Editing a minibinder against a HepT-like protein

The target is a HepT-like domain-containing protein from a Poribacteria bacterium. Its site is a mostly helical surface with a short loop, and the binder is a 64-residue helical miniprotein. All structures and outcomes here are computational predictions, not measurements.

Target sequence: MNRKRLTQRINDELDKIDGILERIQRGLDNIDVLPVAAREFIENTIATDLADVYRGIENIFLRIAREVDRHVPTGSRWHKNLLAQMTEKRPERLPVISERTSTQLEELLDFRHKVNNIYGKELRYEKTIPHAKLIDSLFANVSKDLNTFTDSLEKREEDA

Starting binder: NPGLTFAEQKYEQGLKAQKQAFRIKKDLTRAQAEIVFNHLKDVMGDDMSDEAKAEFRKRIAKNP

Predicted complex (target, then binder):
Amino acid sequence: MNRKRLTQRINDELDKIDGILERIQRGLDNIDVLPVAAREFIENTIATDLADVYRGIENIFLRIAREVDRHVPTGSRWHKNLLAQMTEKRPERLPVISERTSTQLEELLDFRHKVNNIYGKELRYEKTIPHAKLIDSLFANVSKDLNTFTDSLEKREEDA
Amino acid sequence: NPGLTFAEQKYEQGLKAQKQAFRIKKDLTRAQAEIVFNHLKDVMGDDMSDEAKAEFRKRIAKNP
Repeated sequence: MNRKRLTQRINDELDKIDGILERIQRGLDNIDVLPVAAREFIENTIATDLADVYRGIENIFLRIAREVDRHVPTGSRWHKNLLAQMTEKRPERLPVISERTSTQLEELLDFRHKVNNIYGKELRYEKTIPHAKLIDSLFANVSKDLNTFTDSLEKREEDA
Repeated sequence: NPGLTFAEQKYEQGLKAQKQAFRIKKDLTRAQAEIVFNHLKDVMGDDMSDEAKAEFRKRIAKNP
């Protein structure tokens, strides 16, 4: 396992997610100046951006599962099993995220499933704005947990 | 939409966003239309066609 390369790949993905968060914030700022008919457009783009944030975080977890754990969950429950795997202490690494962060991410995963199931109806999903208002704090928790995790990998290399 | 790649899904989402933006533009002030256009550019990036860009800019500029 190349720990420096893994850390760089994680940080690159976190930077991409930061860009998505900035777009979500711009969408939130614009809602108040638009008439109600235009708010559906903005809310739909925010919902897509929120799903993309989860996908970015999930890509990080998939990389850790492949390169560190050497085990990637499969089957119909693989999204939730991957998330649970990231909370486990394993022989090769400390937990990647806290239980608190995992609970918040599961709520975002459930949101992503709901958004993906709204078939072209151009309906506002009433939970989009609440999720958008909380995403910065959720991502701060994710980033903190991931930084602690990558620091722990570098410490283990130094002790070897 | 089983069978679509991630890139195809993003393209379909962009087309939906563009259609929604065109549907609402007639109800917008010039300033509001510019906000919608800039947000659409944010979402679609390079996938936005030159025709769509020109049409939006023309409609934004109609009340100088």

Each round edits the baseline, the best design so far, and is compared with it. Edited residues always belong to the binder.

1. Q: Gln20 in helix 1 rests on target Phe41 and hydrogen-bonds to target Asn44. Asp42 in helix 2 forms a salt bridge with target Arg26 and meets target Arg23 through packing and a backbone hydrogen bond. Will Gln20→Met with Asp42→Asn let the binder engage more strongly?

A: No, less strongly, the prediction says, and the baseline stays. No reliable pose emerges. Losing a hydrogen-bonding side chain or a negative charge could each be responsible.

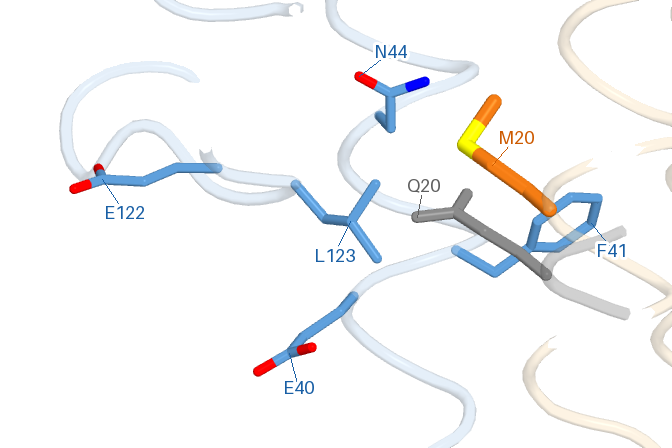
Gln20→Met near target Phe41 and Asn44, with the old side chain gray, the new one orange and target residues blue. In every panel, a dashed line is a polar contact in that particular model; the description keeps to bonds found in a majority of the models.

2. Q: Asp27 in helix 1 has no lasting target contact. Gln32 in helix 2 lies against the target's loop at Leu34 and Pro35, hydrogen-bonding to the Val33 backbone. How would binding shift with Asp27→Ala and Gln32→Glu?

A: It is predicted to strengthen, and both edits enter the baseline. Ala27 stays clear of the target, while Glu32 keeps the packing but loses the hydrogen bond. These contacts do not explain the gain.

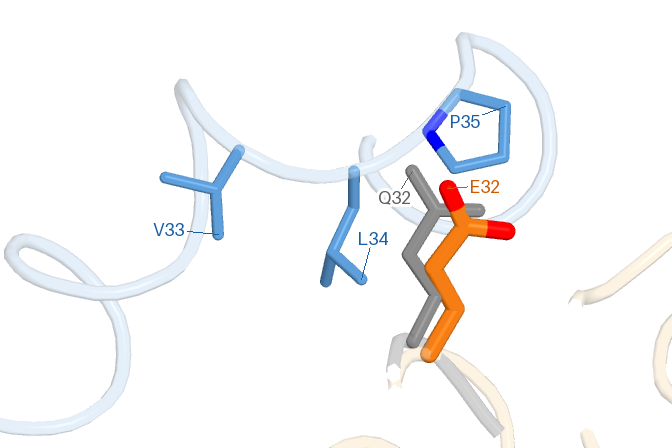
Gln32→Glu beside target Val33, Leu34 and Pro35.

3. Q: Asp42 still engages target Arg23 and Arg26. What happens to binding with Asp42→Ser?

A: Predicted binding gets much weaker, so Asp42 stays. The variant has no dependable pose. Short, neutral serine cannot form the salt bridge, suggesting that a negative charge matters beside these arginines.

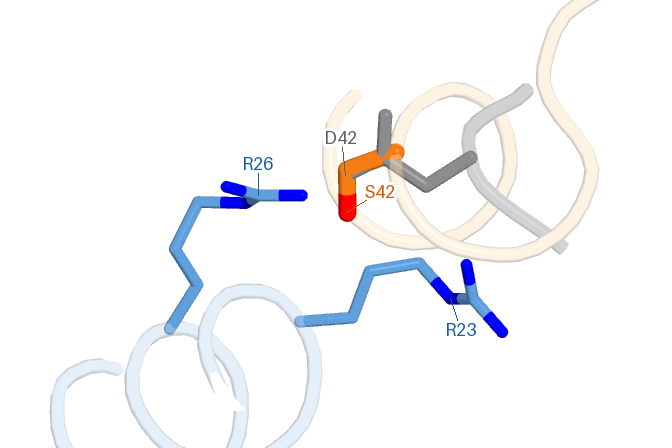
Asp42→Ser beside target Arg23 and Arg26.

4. Q: Ala21 in helix 1 touches target Phe41, loop residue Leu28 touches target Pro35, and Glu32 meets target Leu34 and Pro35. His39 in helix 2 contacts target Phe41, Ile42 and Thr45, hydrogen-bonding to the last. Do Ala21→Val, Leu28→Tyr, Glu32→Ile and His39→Tyr together weaken the interaction?

A: Yes, greatly, in the model, and none is kept. The binder cannot be placed with confidence. Bulkier side chains may crowd the interface, but no single edit can be blamed.

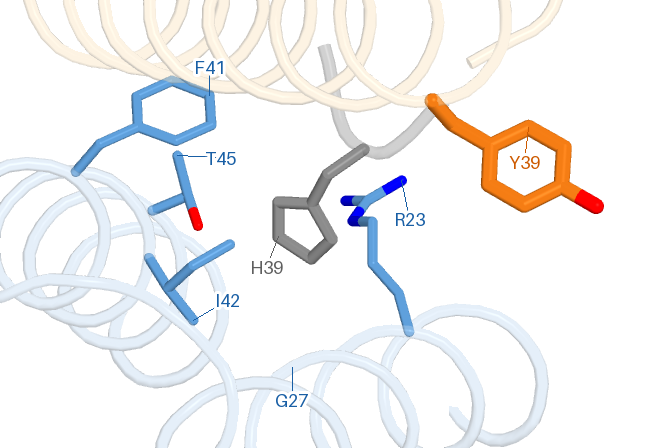
His39→Tyr, laid onto the earlier design's pose, near target Phe41, Ile42 and Thr45.

5. Q: Ala17 in helix 1 only grazes target Phe41 and Thr45. What is the binding consequence of Ala17→Phe?

A: Greatly enhanced predicted binding, and Phe17 joins the baseline. Its ring packs against target Phe41, Asn44, Thr45 and Thr48, probably filling space that alanine leaves empty. Elsewhere, binder Leu28 reaches target Ala38, and target Arg23 loses both its hydrogen bond with Asp42 and its like-charge proximity to binder Lys10.

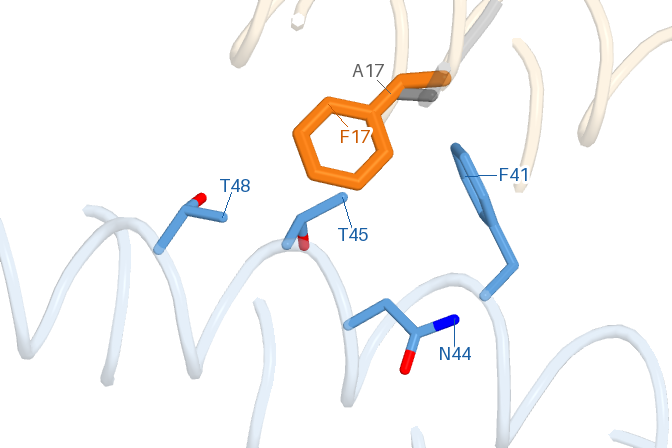
Ala17→Phe among target Phe41, Asn44, Thr45 and Thr48.

6. Q: The binder's own Arg23, in helix 1, has no persistent target contact in this baseline. Does the Arg23→Asp variant bind more tightly or more loosely?

A: More loosely, as computed, so arginine stays. Asp23 makes no steady contact either, and Leu28 loses target Ala38. The charge reversal may act at a distance or unsettle the helix; the contacts leave this open.

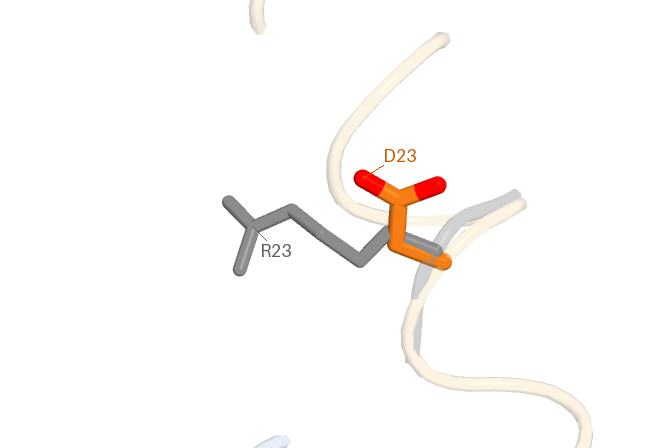
Binder Arg23→Asp, with no target residue close enough to draw.

7. Q: Gln20 now just packs against target Phe41, and binder Arg23 stands free. Will Gln20→Glu with Arg23→Asp let the binder engage more strongly?

A: No, weaker binding is predicted, and neither edit is kept. Glu20 still meets Phe41 and Asp23 finds no partner. Binder Val43 gains target Arg23, while Leu28 loses target Ala38 and His39 loses target Phe41. Since Arg23→Asp is unfavorable alone, it could account for the decline.

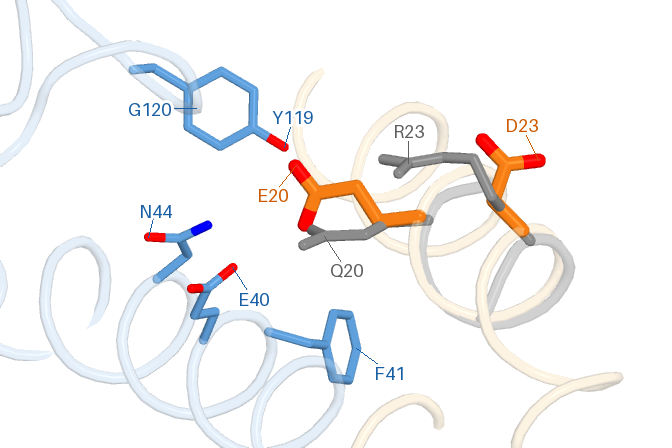
Gln20→Glu and Arg23→Asp, with target Glu40, Phe41 and Asn44.

8. Q: Phe6 in helix 1 leans on target Arg55, and Phe17 covers target Phe41, Asn44, Thr45 and Thr48. How would binding shift with Phe6→Ser and Phe17→Leu?

A: It is expected to weaken sharply, so both phenylalanines stay. Ser6 still touches Arg55 and adds a hydrogen bond to it, but Leu17 falls short of Thr48. Leu28 again loses Ala38, and His39 loses Phe41. Reduced packing is a plausible cause, though the two edits cannot be separated.

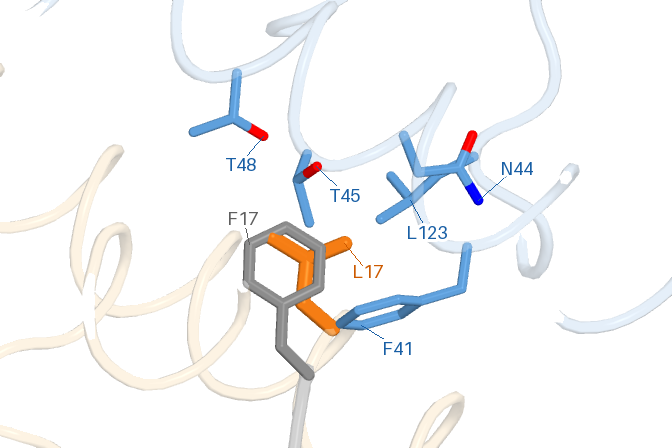
Phe17→Leu among target Phe41, Asn44, Thr45 and Thr48.

9. Q: Ala27 has no regular target partner. What happens to binding with Ala27→Asp?

A: Predicted binding is roughly unchanged, and the baseline stands. Asp27 has no partner either, although Leu28 loses target Ala38. Position 27 seems tolerant, hinting that Glu32 mattered more in round 2.

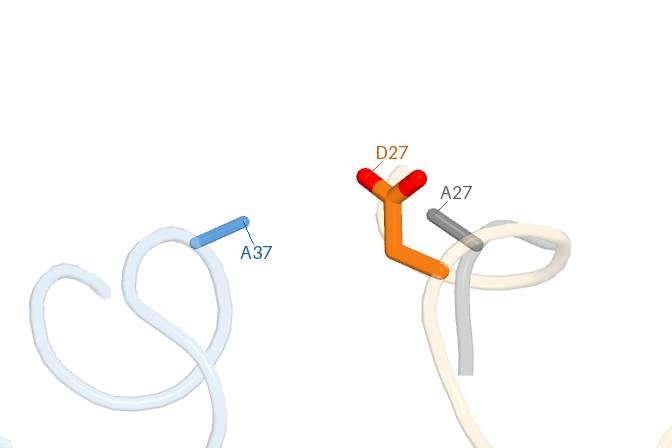
Ala27→Asp near target Ala37.

10. Q: Phe6 touches target Arg55, Ala21 target Phe41, and Asp42 target Arg23 and Arg26. Ile24 in helix 1 sits against target Ala37, Ala38 and Phe41. Do Phe6→Tyr, Ala21→Pro, Ile24→Met and Asp42→Leu weaken the interaction?

A: Yes, severely, by prediction, and all are dropped. No trustworthy pose results. Proline tends to disrupt helices and leucine cannot form a salt bridge, so there are several possible causes.

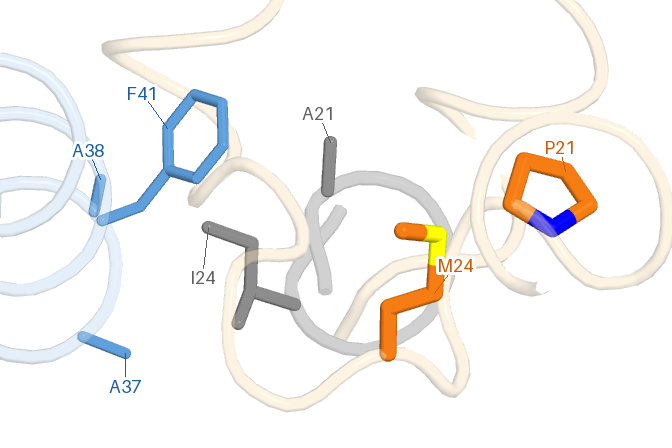
Ile24→Met and Ala21→Pro, laid onto the earlier design's pose, near target Ala37, Ala38 and Phe41.

11. Q: Gln13 in helix 1 touches target Thr48, Phe17 and Ala21 share target Phe41, and Asp42 pairs with target Arg26. What is the consequence of Gln13→Met, Phe17→Trp, Ala21→Pro and Asp42→Glu?

A: Greatly reduced predicted binding, so the baseline stays. The pose is again uncertain. Proline is once more a suspect, so this round cannot show whether Trp17 or Glu42 would be tolerated alone.

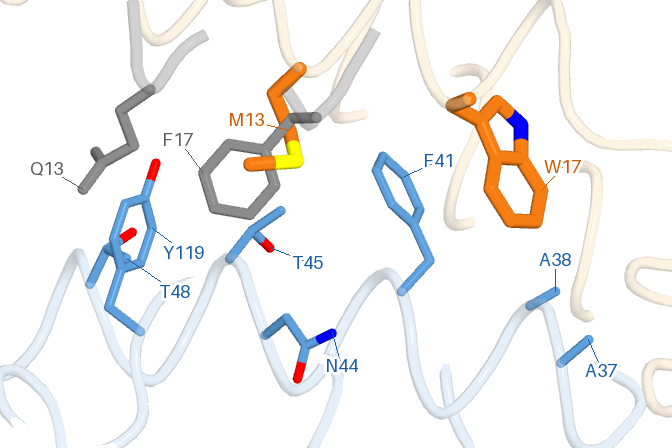
Phe17→Trp and Gln13→Met, laid onto the earlier design's pose, near target Phe41, Asn44, Thr45 and Thr48.

12. Q: Arg30 in helix 2 and Glu55 in helix 3 make no sustained target contact. With Arg30→Lys and Glu55→Gln, is binding tighter or looser?

A: Neither; modelled binding is about the same, and the edits are not kept. Leu28 loses target Ala38, but both new residues remain off the interface, which probably explains the indifference.

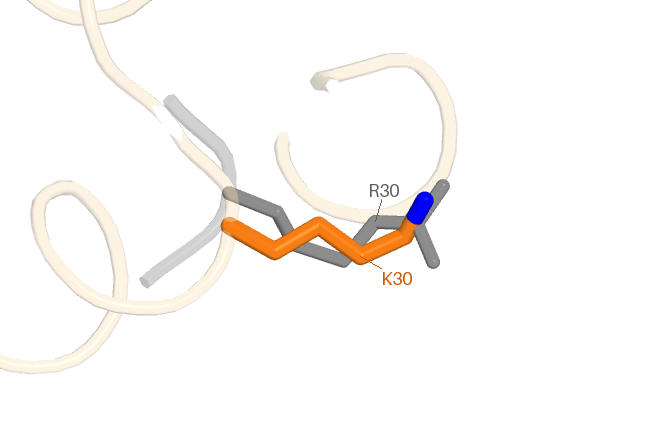
Arg30→Lys, with no target residue close enough to draw.

13. Q: Gln20 rests on target Phe41, while Lys25 and Ala27 in helix 1 and Phe37 in helix 2 lack steady target contacts. Will Gln20→Glu, Lys25→Ile, Ala27→Asp and Phe37→Leu let the binder engage more strongly?

A: Yes, more strongly in the prediction, and all four enter the baseline. Glu20 keeps Phe41, the other three gain no partner, and binder His39 and Leu40 lose Phe41. The contacts do not account for the gain; a change in the binder's own packing or charge might.

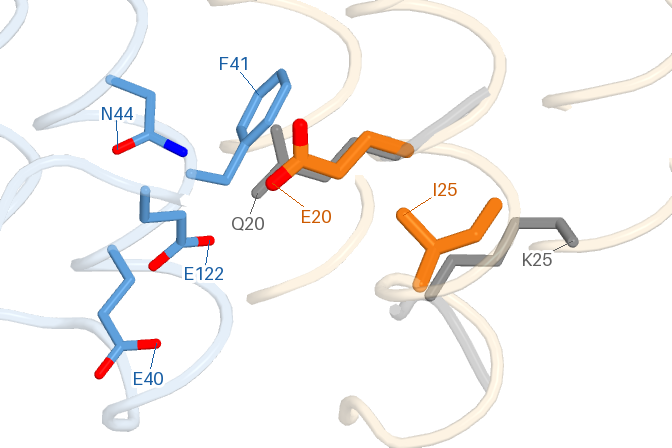
Gln20→Glu and Lys25→Ile, with target Glu40, Phe41, Asn44 and Glu122.

14. Q: Val36 in helix 2 touches target Phe41. How would binding shift with Val36→Met?

A: It is not expected to shift much, and valine stays. Met36 reaches target Leu34, Ala38 and Ile42 as well as Phe41. The cost of ordering a flexible side chain may offset the wider packing.

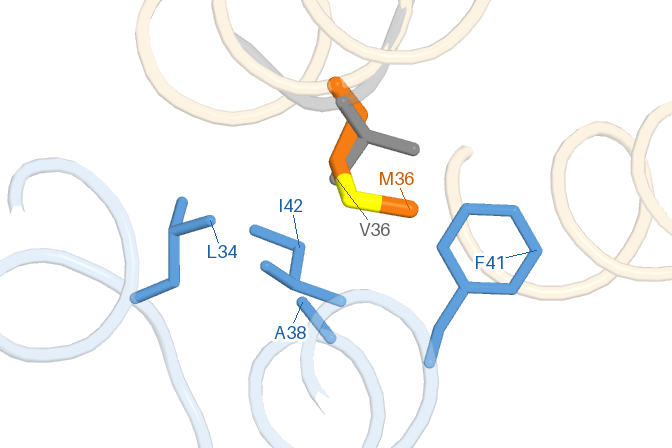
Val36→Met among target Leu34, Ala38, Phe41 and Ile42.

15. Q: Lys10 in helix 1 forms a salt bridge with target Asp52. What happens with Lys10→Arg?

A: Little changes in predicted binding, so lysine stays. Arg10 keeps the bridge but approaches the like-charged target Arg23, and Gln13 loses target Thr48. Either positive side chain seems adequate.

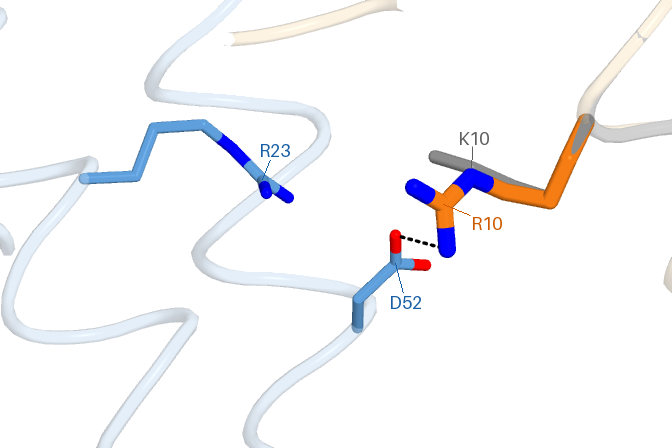
Lys10→Arg near target Arg23 and Asp52.

16. Q: Glu32 lies against target Leu34 and Pro35, while Arg57 in helix 3 has no stable target contact. Do Glu32→Gln and Arg57→Glu weaken the interaction?

A: No, the computed interaction is essentially unaffected, and the baseline stands. Gln32 packs in the same way, and Glu57 stays clear of the target. This casts doubt on crediting Glu32 alone for round 2.

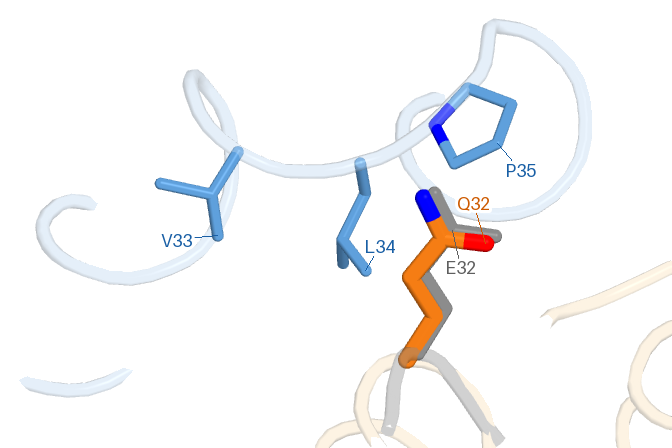
Glu32→Gln beside target Val33, Leu34 and Pro35.

The best design comes from round 13. It carries Ala17→Phe, Gln20→Glu, Lys25→Ile, Gln32→Glu and Phe37→Leu, with position 27 back at aspartate. Its modelled interface is confident, and it is predicted to bind far better than the start.

Final binder: NPGLTFAEQKYEQGLKFQKEAFRIIKDLTRAEAEIVLNHLKDVMGDDMSDEAKAEFRKRIAKNP

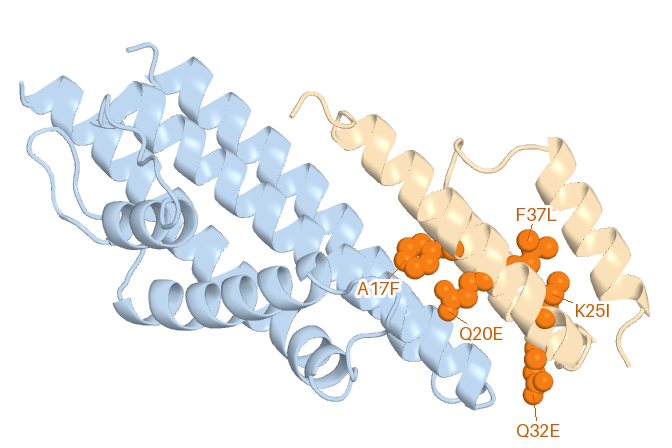
The final complex, with the target pale blue, the binder pale orange and side chains that differ from the start as orange spheres.

The predictions favor close packing around target Phe41, supplied by binder Phe17, Glu20, Ala21, Ile24 and Val36. Phenylalanine at 17, which also spans target Asn44, Thr45 and Thr48, gives the clearest gain. Binder Leu28, Ile35 and either Glu or Gln at 32 cover the target's loop, while His39 hydrogen-bonds to target Thr45 and Phe6 rests on target Arg55. The favored charges are Asp42 facing target Arg26 and Lys or Arg at 10 facing target Asp52.

The predictions disfavor serine at binder position 42 and aspartate at binder position 23. Proline at 21, shrinking both phenylalanines at 6 and 17, and enlarging several interface residues at once also look risky, though that evidence comes only from combined edits.